# A Minibinder for a Lachnospiraceae Phosphoesterase: Side Chains at the Interface

The target is a phosphoesterase from Lachnospiraceae; the sequence shown may be one domain of it.

Target sequence: MKVLIISDTHRSLRNFYEAVDREGRVDQLLHLGDVEGDEEEICAYAGCPVVFVAGNNDFFSRNDRDHELVLQGVRIFMTHGHNYGVSMGTWRLEEEGRSRQADVVLFGHTHRPEVCKKNGIILANPGSLSYPRQQGRQPSYAIMEIGQDKKIDISIKFLK

Starting binder sequence: MRIVKVKNKEVKTPRGRIRRFPFAVLRTDSGERYILSVKYDENGRPSIELSVLKAISKGSYRLVPPDEETRRVFEELRRRIEQ

Backbone model:
Amino acid sequence: MKVLIISDTHRSLRNFYEAVDREGRVDQLLHLGDVEGDEEEICAYAGCPVVFVAGNNDFFSRNDRDHELVLQGVRIFMTHGHNYGVSMGTWRLEEEGRSRQADVVLFGHTHRPEVCKKNGIILANPGSLSYPRQQGRQPSYAIMEIGQDKKIDISIKFLK
Amino acid sequence: MRIVKVKNKEVKTPRGRIRRFPFAVLRTDSGERYILSVKYDENGRPSIELSVLKAISKGSYRLVPPDEETRRVFEELRRRIEQ
């Protein structure tokens, strides 16, 4: 199962289109917030089911701020992360993932891609396709592949 | 049924070509949302597609085909427009 993970598009979808076209067939898209009203456009282009969570700039969104889902037996907790202080560190997300028995915690907000594993939980941030903040400022997204026996691989992909 | 959103975007493909991605959101009196959009085949040939935007749950969406009658009417109209 191939999952496209994006975040913090902030009404700029140029690099989203490139990412979708580059990856081809994708089974699920996960958007981690600050979509700012582009849900219908993303759904129209994605070619697969889409799940959104609301970010700090999604003021009138009907999307949940926190969302749990299960993909092929993998327990995933999705949040934009702003309510967990992710700009200062991931320790609150680590605790929340443990209390939810998550295999994967996905977050955004920082505009910096990150993948790490702590106490059996994978934490991942795809960065921003629109406004990257890390050194080099390359637009980024993540690909999660779920294999047989719940084998999980999450990799950061860069455009440019 | 009424149009609630129309956009015409230009998309730069990985191969460097620019193509248009027009789409429209339509809402029926019963509250259903339809997406009218353009899809491209492997040769870059466009076709117009009509889908229903279905909310599976809060924040979770998928595109599904319209019912058969609606699809047949749309396919007939598409054929006439694309002549």

Every structure and every binding effect described here is computed, not measured in a laboratory.

## Strands 2 and 3

The first mutant carries Lys39Asp, on the binder's third strand. In the starting design, which is the first running best, Lys39 only grazes the target's Ala44. Predicted affinity is lower with Asp39, and the starting design stays the running best. The new side chain has no lasting contact with the target. A likely reason is charge: the nearby target helices carry Asp21, Glu40 and Glu41, poor company for another acid.

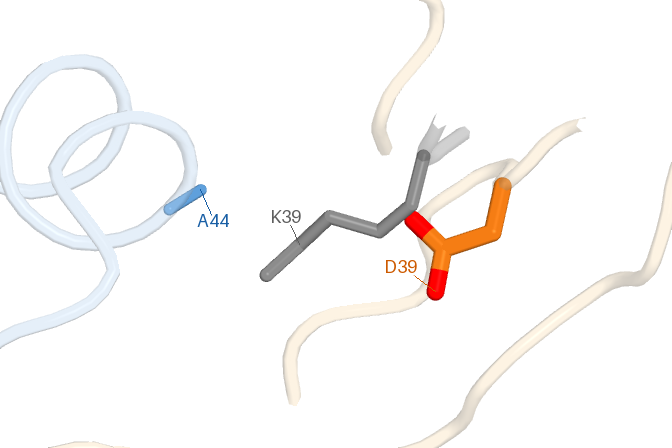
Lys39Asp near the target's Ala44, with the old side chain in gray, the new one in orange and the target's residues in blue. Throughout, dashed lines are the polar contacts of just the one model drawn; some don't hold up in repeat predictions, and the text doesn't count them.

The next mutant combines Arg19Met + Phe21Met + Phe23Thr + Lys39Gly. Before the change, Arg19 forms a salt bridge with the target's Asp21 and a hydrogen bond to Tyr45. Phe21 lies against Tyr17, Ala44 and Tyr45, Phe23 rests on Glu41, and Lys39 is again near Ala44. The combination is predicted to weaken binding greatly, so it is dropped. The model finds no clear placement for this mutant, leaving no new contacts to compare. Losing a charge and two aromatic rings together probably hurts, but the mutant cannot say which loss matters most.

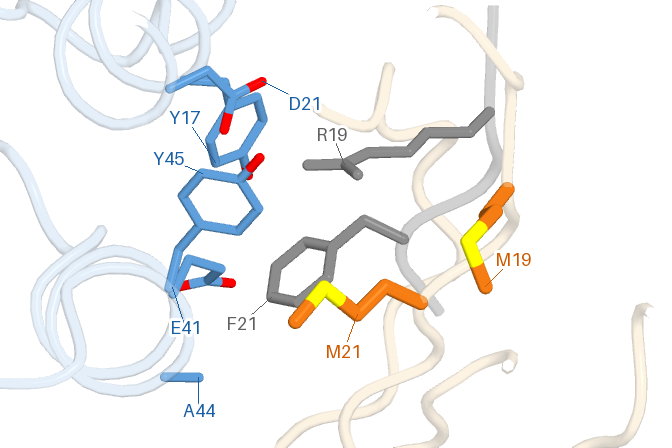
Arg19Met and Phe21Met, with the target's Tyr17, Asp21, Glu41, Ala44 and Tyr45.

## The loop at position 59

Gly59Trp changes a binder loop residue with no side chain, whose backbone hydrogen-bonds with the backbone of the target's Phe52. The mutant outperforms the running best in silico and replaces it. Trp59 keeps that backbone bond, covers Phe52, Ala54 and Asp64, and adds a hydrogen bond to Asp64. The binder also shifts: Phe23 gains contact with Glu40 and Ala44, while Lys58 loses its salt bridge with Asp64. The large aromatic surface plausibly repays that loss.

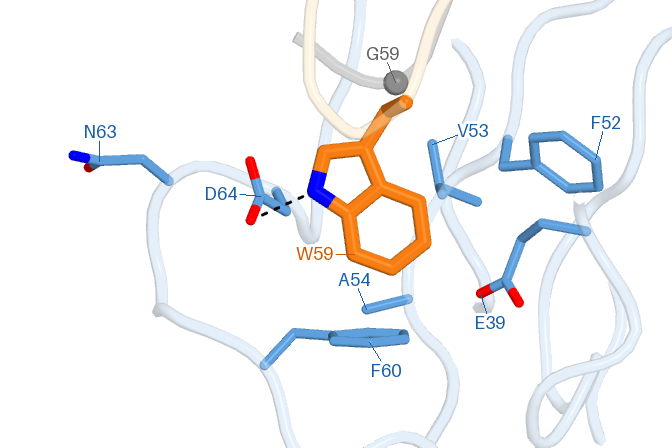
Gly59Trp beside the target's Glu39, Phe52, Ala54, Asn63 and Asp64.

## The sheet face over the target's helices

Phe23Met now tests the second strand, with Trp59 in place. Phe23 lies across the target's Glu40, Glu41 and Ala44. The mutant is expected to hurt binding badly, and Phe23 stays. Yet Met23 touches the same three residues, and the binder's Lys7 even gains a salt bridge with Glu41. The listed contacts therefore don't explain the drop; perhaps a flexible chain is a poorer substitute for a flat ring here.

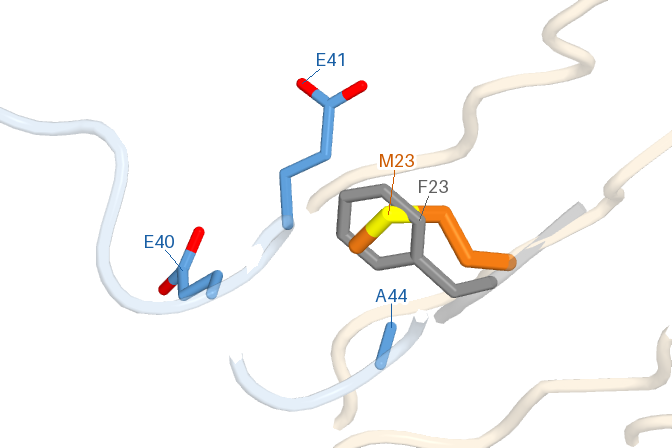
Phe23Met against the target's Glu40, Glu41 and Ala44.

Ile35Tyr lies on the third strand, where Ile35 nestles against the target's Glu40, Cys43 and Ala44. Predicted binding is greatly reduced, and the running best is unchanged. No dependable arrangement of the mutant complex emerges. Tyrosine is much bulkier than isoleucine, so crowding is a reasonable suspicion.

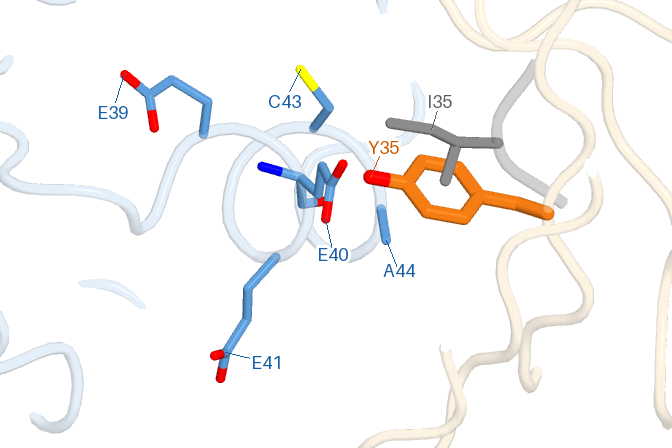
Ile35Tyr laid onto the earlier pose, near the target's Glu40, Cys43 and Ala44.

Arg19Met then appears by itself. Arg19 still pairs with the target's Asp21 and hydrogen-bonds to Tyr45. This single mutation is predicted to weaken binding severely, and Arg19 is retained. The model again gives no settled pose. Methionine has no charge to offer Asp21, which probably accounts for much of the loss.

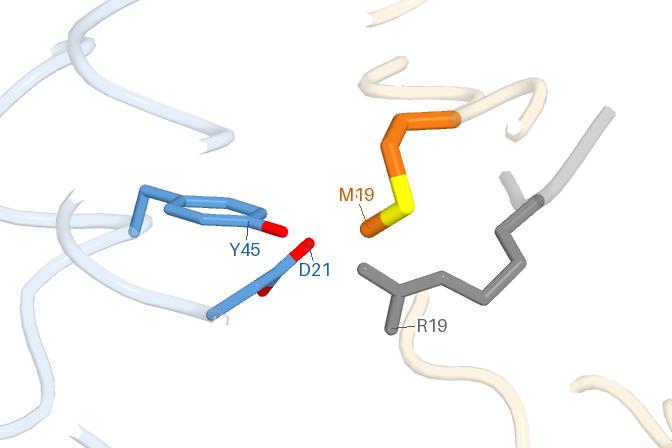
Arg19Met near the target's Asp21 and Tyr45.

Tyr61Arg moves to the fifth strand. The ring of Tyr61 covers the target's Cys43 and Phe52, while its backbone hydrogen-bonds with that of Val50. In silico, the mutant underperforms the running best by a wide margin and is set aside. Its position on the target is too uncertain to read contacts from. A charged, non-aromatic chain is likely a poor replacement for a ring beside Cys43 and Phe52.

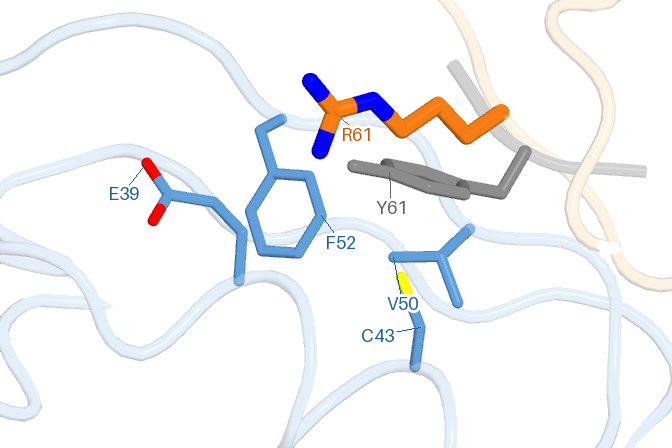
Tyr61Arg laid onto the earlier pose, with the target's Cys43, Val50 and Phe52.

Ile35Phe returns to the third strand with a ring that lacks tyrosine's hydroxyl. Ile35 has the same neighbors as before: Glu40, Cys43 and Ala44. Predicted affinity is far lower, so isoleucine remains. No reliable pose is available for Phe35. As phenylalanine and tyrosine both fare badly, the size of the ring is a likelier culprit than the hydroxyl.

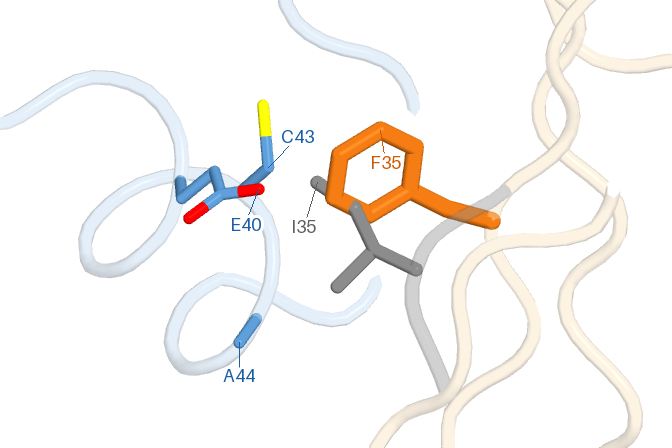
Ile35Phe near the target's Glu40, Cys43 and Ala44.

Phe21Val trims a second-strand ring that reaches the target's Tyr17, Glu41, Ala44 and Tyr45. The mutant is expected to hurt binding strongly, and Phe21 is kept. The modelled complex loses its definite placement. Valine is probably too small to cover what phenylalanine covers.

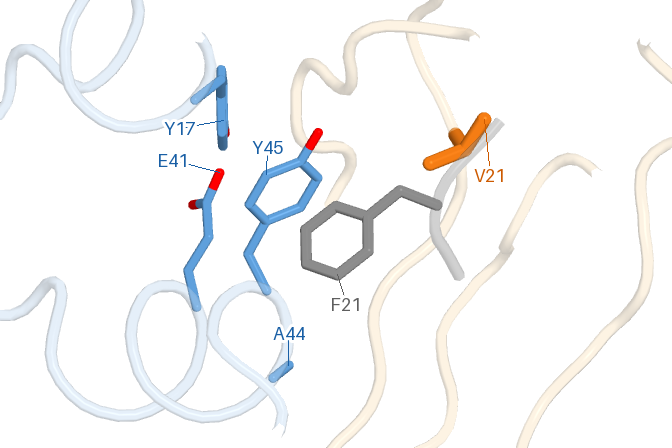
Phe21Val laid onto the earlier pose, with the target's Tyr17, Glu41, Ala44 and Tyr45.

Phe23Tyr keeps an aromatic ring over Glu40, Glu41 and Ala44 but adds a hydroxyl. It is predicted to strengthen binding and becomes part of the running best. Tyr23 touches the same three target residues as Phe23, so the contacts don't show where the gain arises. A polar hydroxyl may simply be more comfortable than bare ring carbon next to two glutamates.

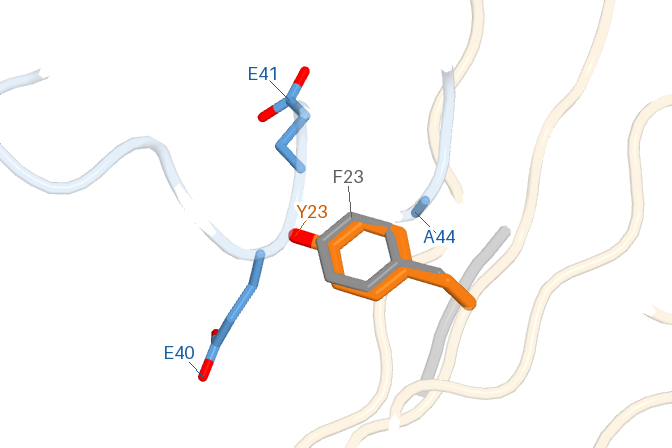
Phe23Tyr over the target's Glu40, Glu41 and Ala44.

Ile35Tyr is tried again, now beside Tyr23. Ile35 still contacts Glu40, Cys43 and Ala44. Once more, predicted binding is much reduced, and Ile35 stays. The mutant complex has no trustworthy pose, and the new neighbor does not rescue it. Excess bulk remains the simplest explanation.

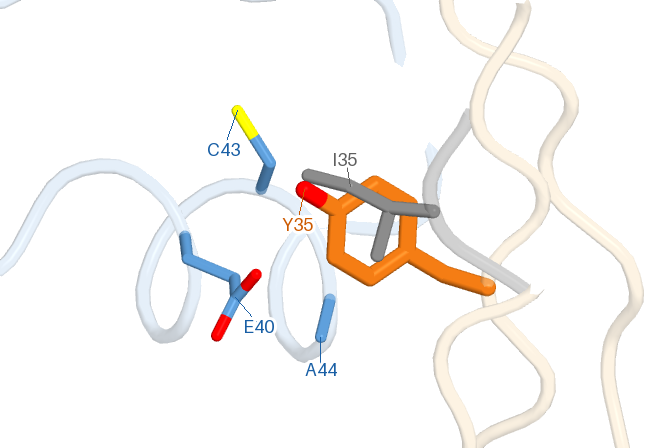
Ile35Tyr in the design carrying Tyr23, near the target's Glu40, Cys43 and Ala44.

## Strand 5, the loops and strand 2

Leu63Asp replaces a greasy fifth-strand side chain that rests on the target's Pro49. The mutant is predicted to bind far more weakly, and Leu63 is retained. Asp63 still touches Pro49, and Tyr23 gains a hydrogen bond to Glu40, but Arg19 loses its bond to Tyr45. Asp63 probably gives up greasy surface without finding a polar partner in return.

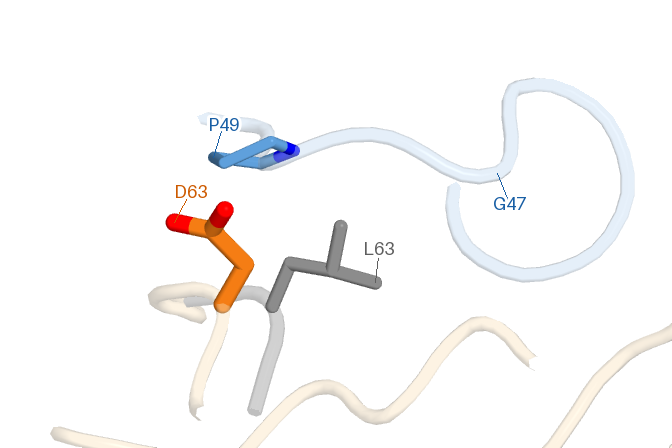
Leu63Asp near the target's Gly47 and Pro49.

The next mutant joins Pro14Leu + Lys58Arg + Trp59Gly + Ser60Val. Pro14 has no steady contact, Lys58 has none with the target, and Ser60 only brushes Val50 and Val51. Trp59 covers Glu39, Phe52, Ala54 and Asp64, with a hydrogen bond to Asp64. Predicted affinity is higher, and all four mutations are carried forward. Leu14 now meets Glu18, Val60 rests on Val51, and Arg58 reaches Arg62, Asn63 and Asp64, forming a salt bridge with Asp64. Gly59 keeps its backbone bond with Phe52 and adds one from its backbone to Asn63. The new contacts, notably the salt bridge, may offset the lost tryptophan, though no single mutation can claim the gain.

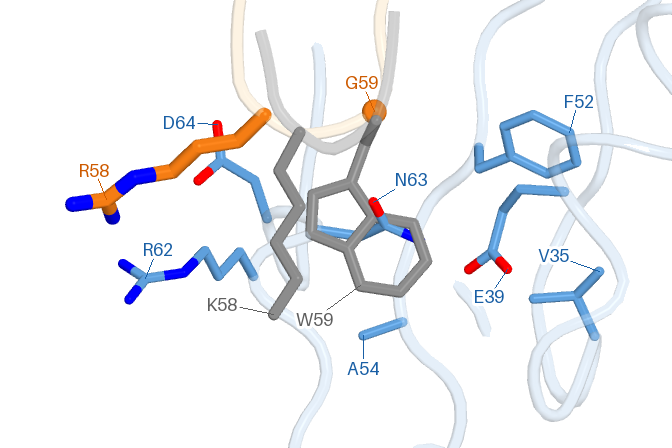
Trp59Gly and Lys58Arg near the target's Phe52, Ala54, Arg62, Asn63 and Asp64.

Arg19Pro + Phe21Leu + Ser37Pro + Arg58Ile come together next. Arg19 and Arg58 hold salt bridges with Asp21 and Asp64, respectively. Phe21 covers Tyr17, Glu41, Ala44 and Tyr45, and Ser37 hydrogen-bonds to the backbone of Ala44. The mutant is predicted to bind far worse, and none of its mutations is kept. It has no well-defined pose. Removing two positive charges that face acids is a likely contributor, but the shares cannot be separated.

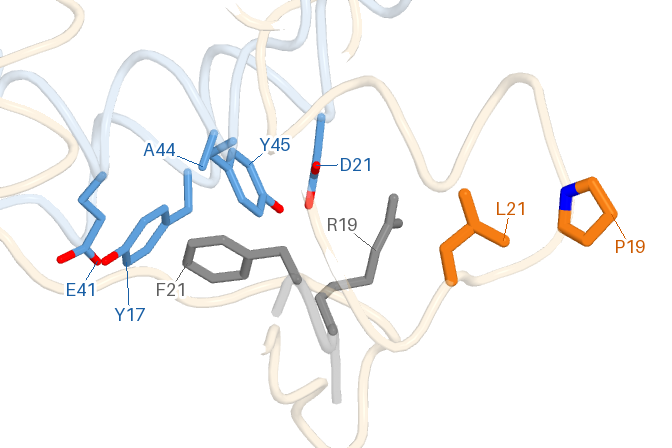
Arg19Pro and Phe21Leu laid onto the earlier pose, with the target's Tyr17, Asp21, Glu41, Ala44 and Tyr45.

Glu10Thr + Ile56Val + Leu63Arg begins from two residues without steady target contacts, Glu10 and Ile56, and from Leu63 on Pro49. Predicted binding is improved, and the three mutations join the running best. Thr10 and Val56 still lack steady contacts. Arg63 stays against Pro49 and hydrogen-bonds to the backbone of Gly47; elsewhere, Lys39 gains a salt bridge with Asp21, while Phe21 loses Tyr17. Arginine's long polar chain may explain part of the gain, but the mutations are not tested apart.

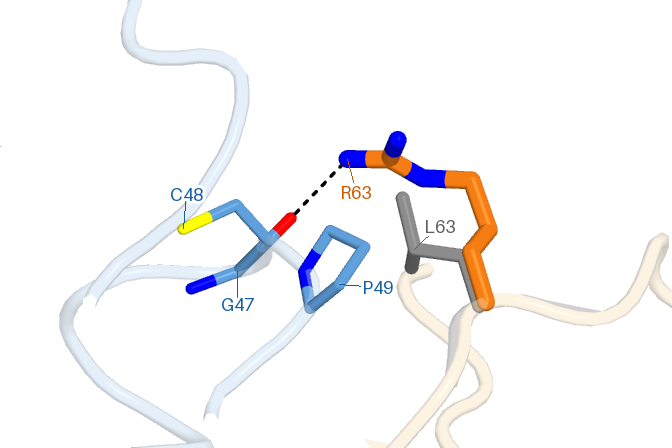
Leu63Arg near the target's Gly47, Cys48 and Pro49.

## The final design

This mutant is the overall best, and it is predicted to bind far more strongly than the starting design. It differs by Glu10Thr, Pro14Leu, Phe23Tyr, Ile56Val, Lys58Arg, Ser60Val and Leu63Arg.

Final binder sequence: MRIVKVKNKTVKTLRGRIRRFPYAVLRTDSGERYILSVKYDENGRPSIELSVLKAVSRGVYRRVPPDEETRRVFEELRRRIEQ

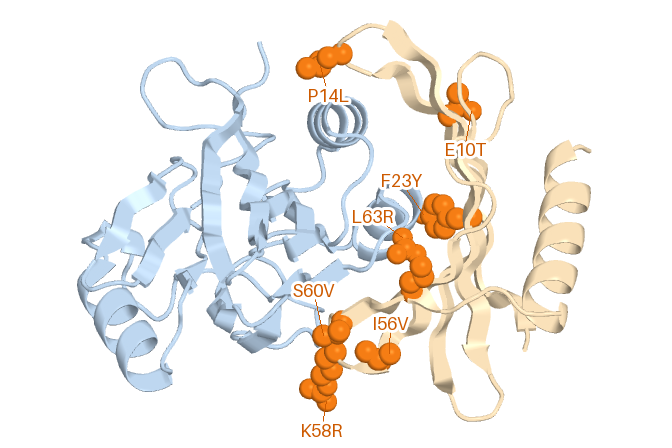
The whole final complex, with the target in pale blue, the binder in pale orange and the changed side chains as orange spheres.

## What this target wants from a binder

The predictions favor a sheet face that matches greasy patches and acids on the target's helices. Position 19 needs a positive charge for Asp21. Lysine at 39 is preferred to aspartate and, in the final model, also pairs with Asp21. Position 21 favors phenylalanine; valine fails alone in the predictions, and methionine and leucine fail only in combinations. At 23, an aromatic ring is favored, tyrosine above phenylalanine, with methionine well behind. Position 35 calls for compact isoleucine rather than a large ring, and 61 for tyrosine rather than arginine.

Around the edge, the evidence is looser. Position 63 tolerates arginine, within a combination, but not aspartate. Position 59 can work as tryptophan or glycine, depending on its surroundings. Leu14, Arg58 and Val60 arrive together, so their separate worth is unknown; in the final model Arg58 also sits near the target's Arg62, a possible cost. The predictions advise against removing the charge at 19, shrinking the ring at 21, crowding 35, or placing an acid at 39 or 63.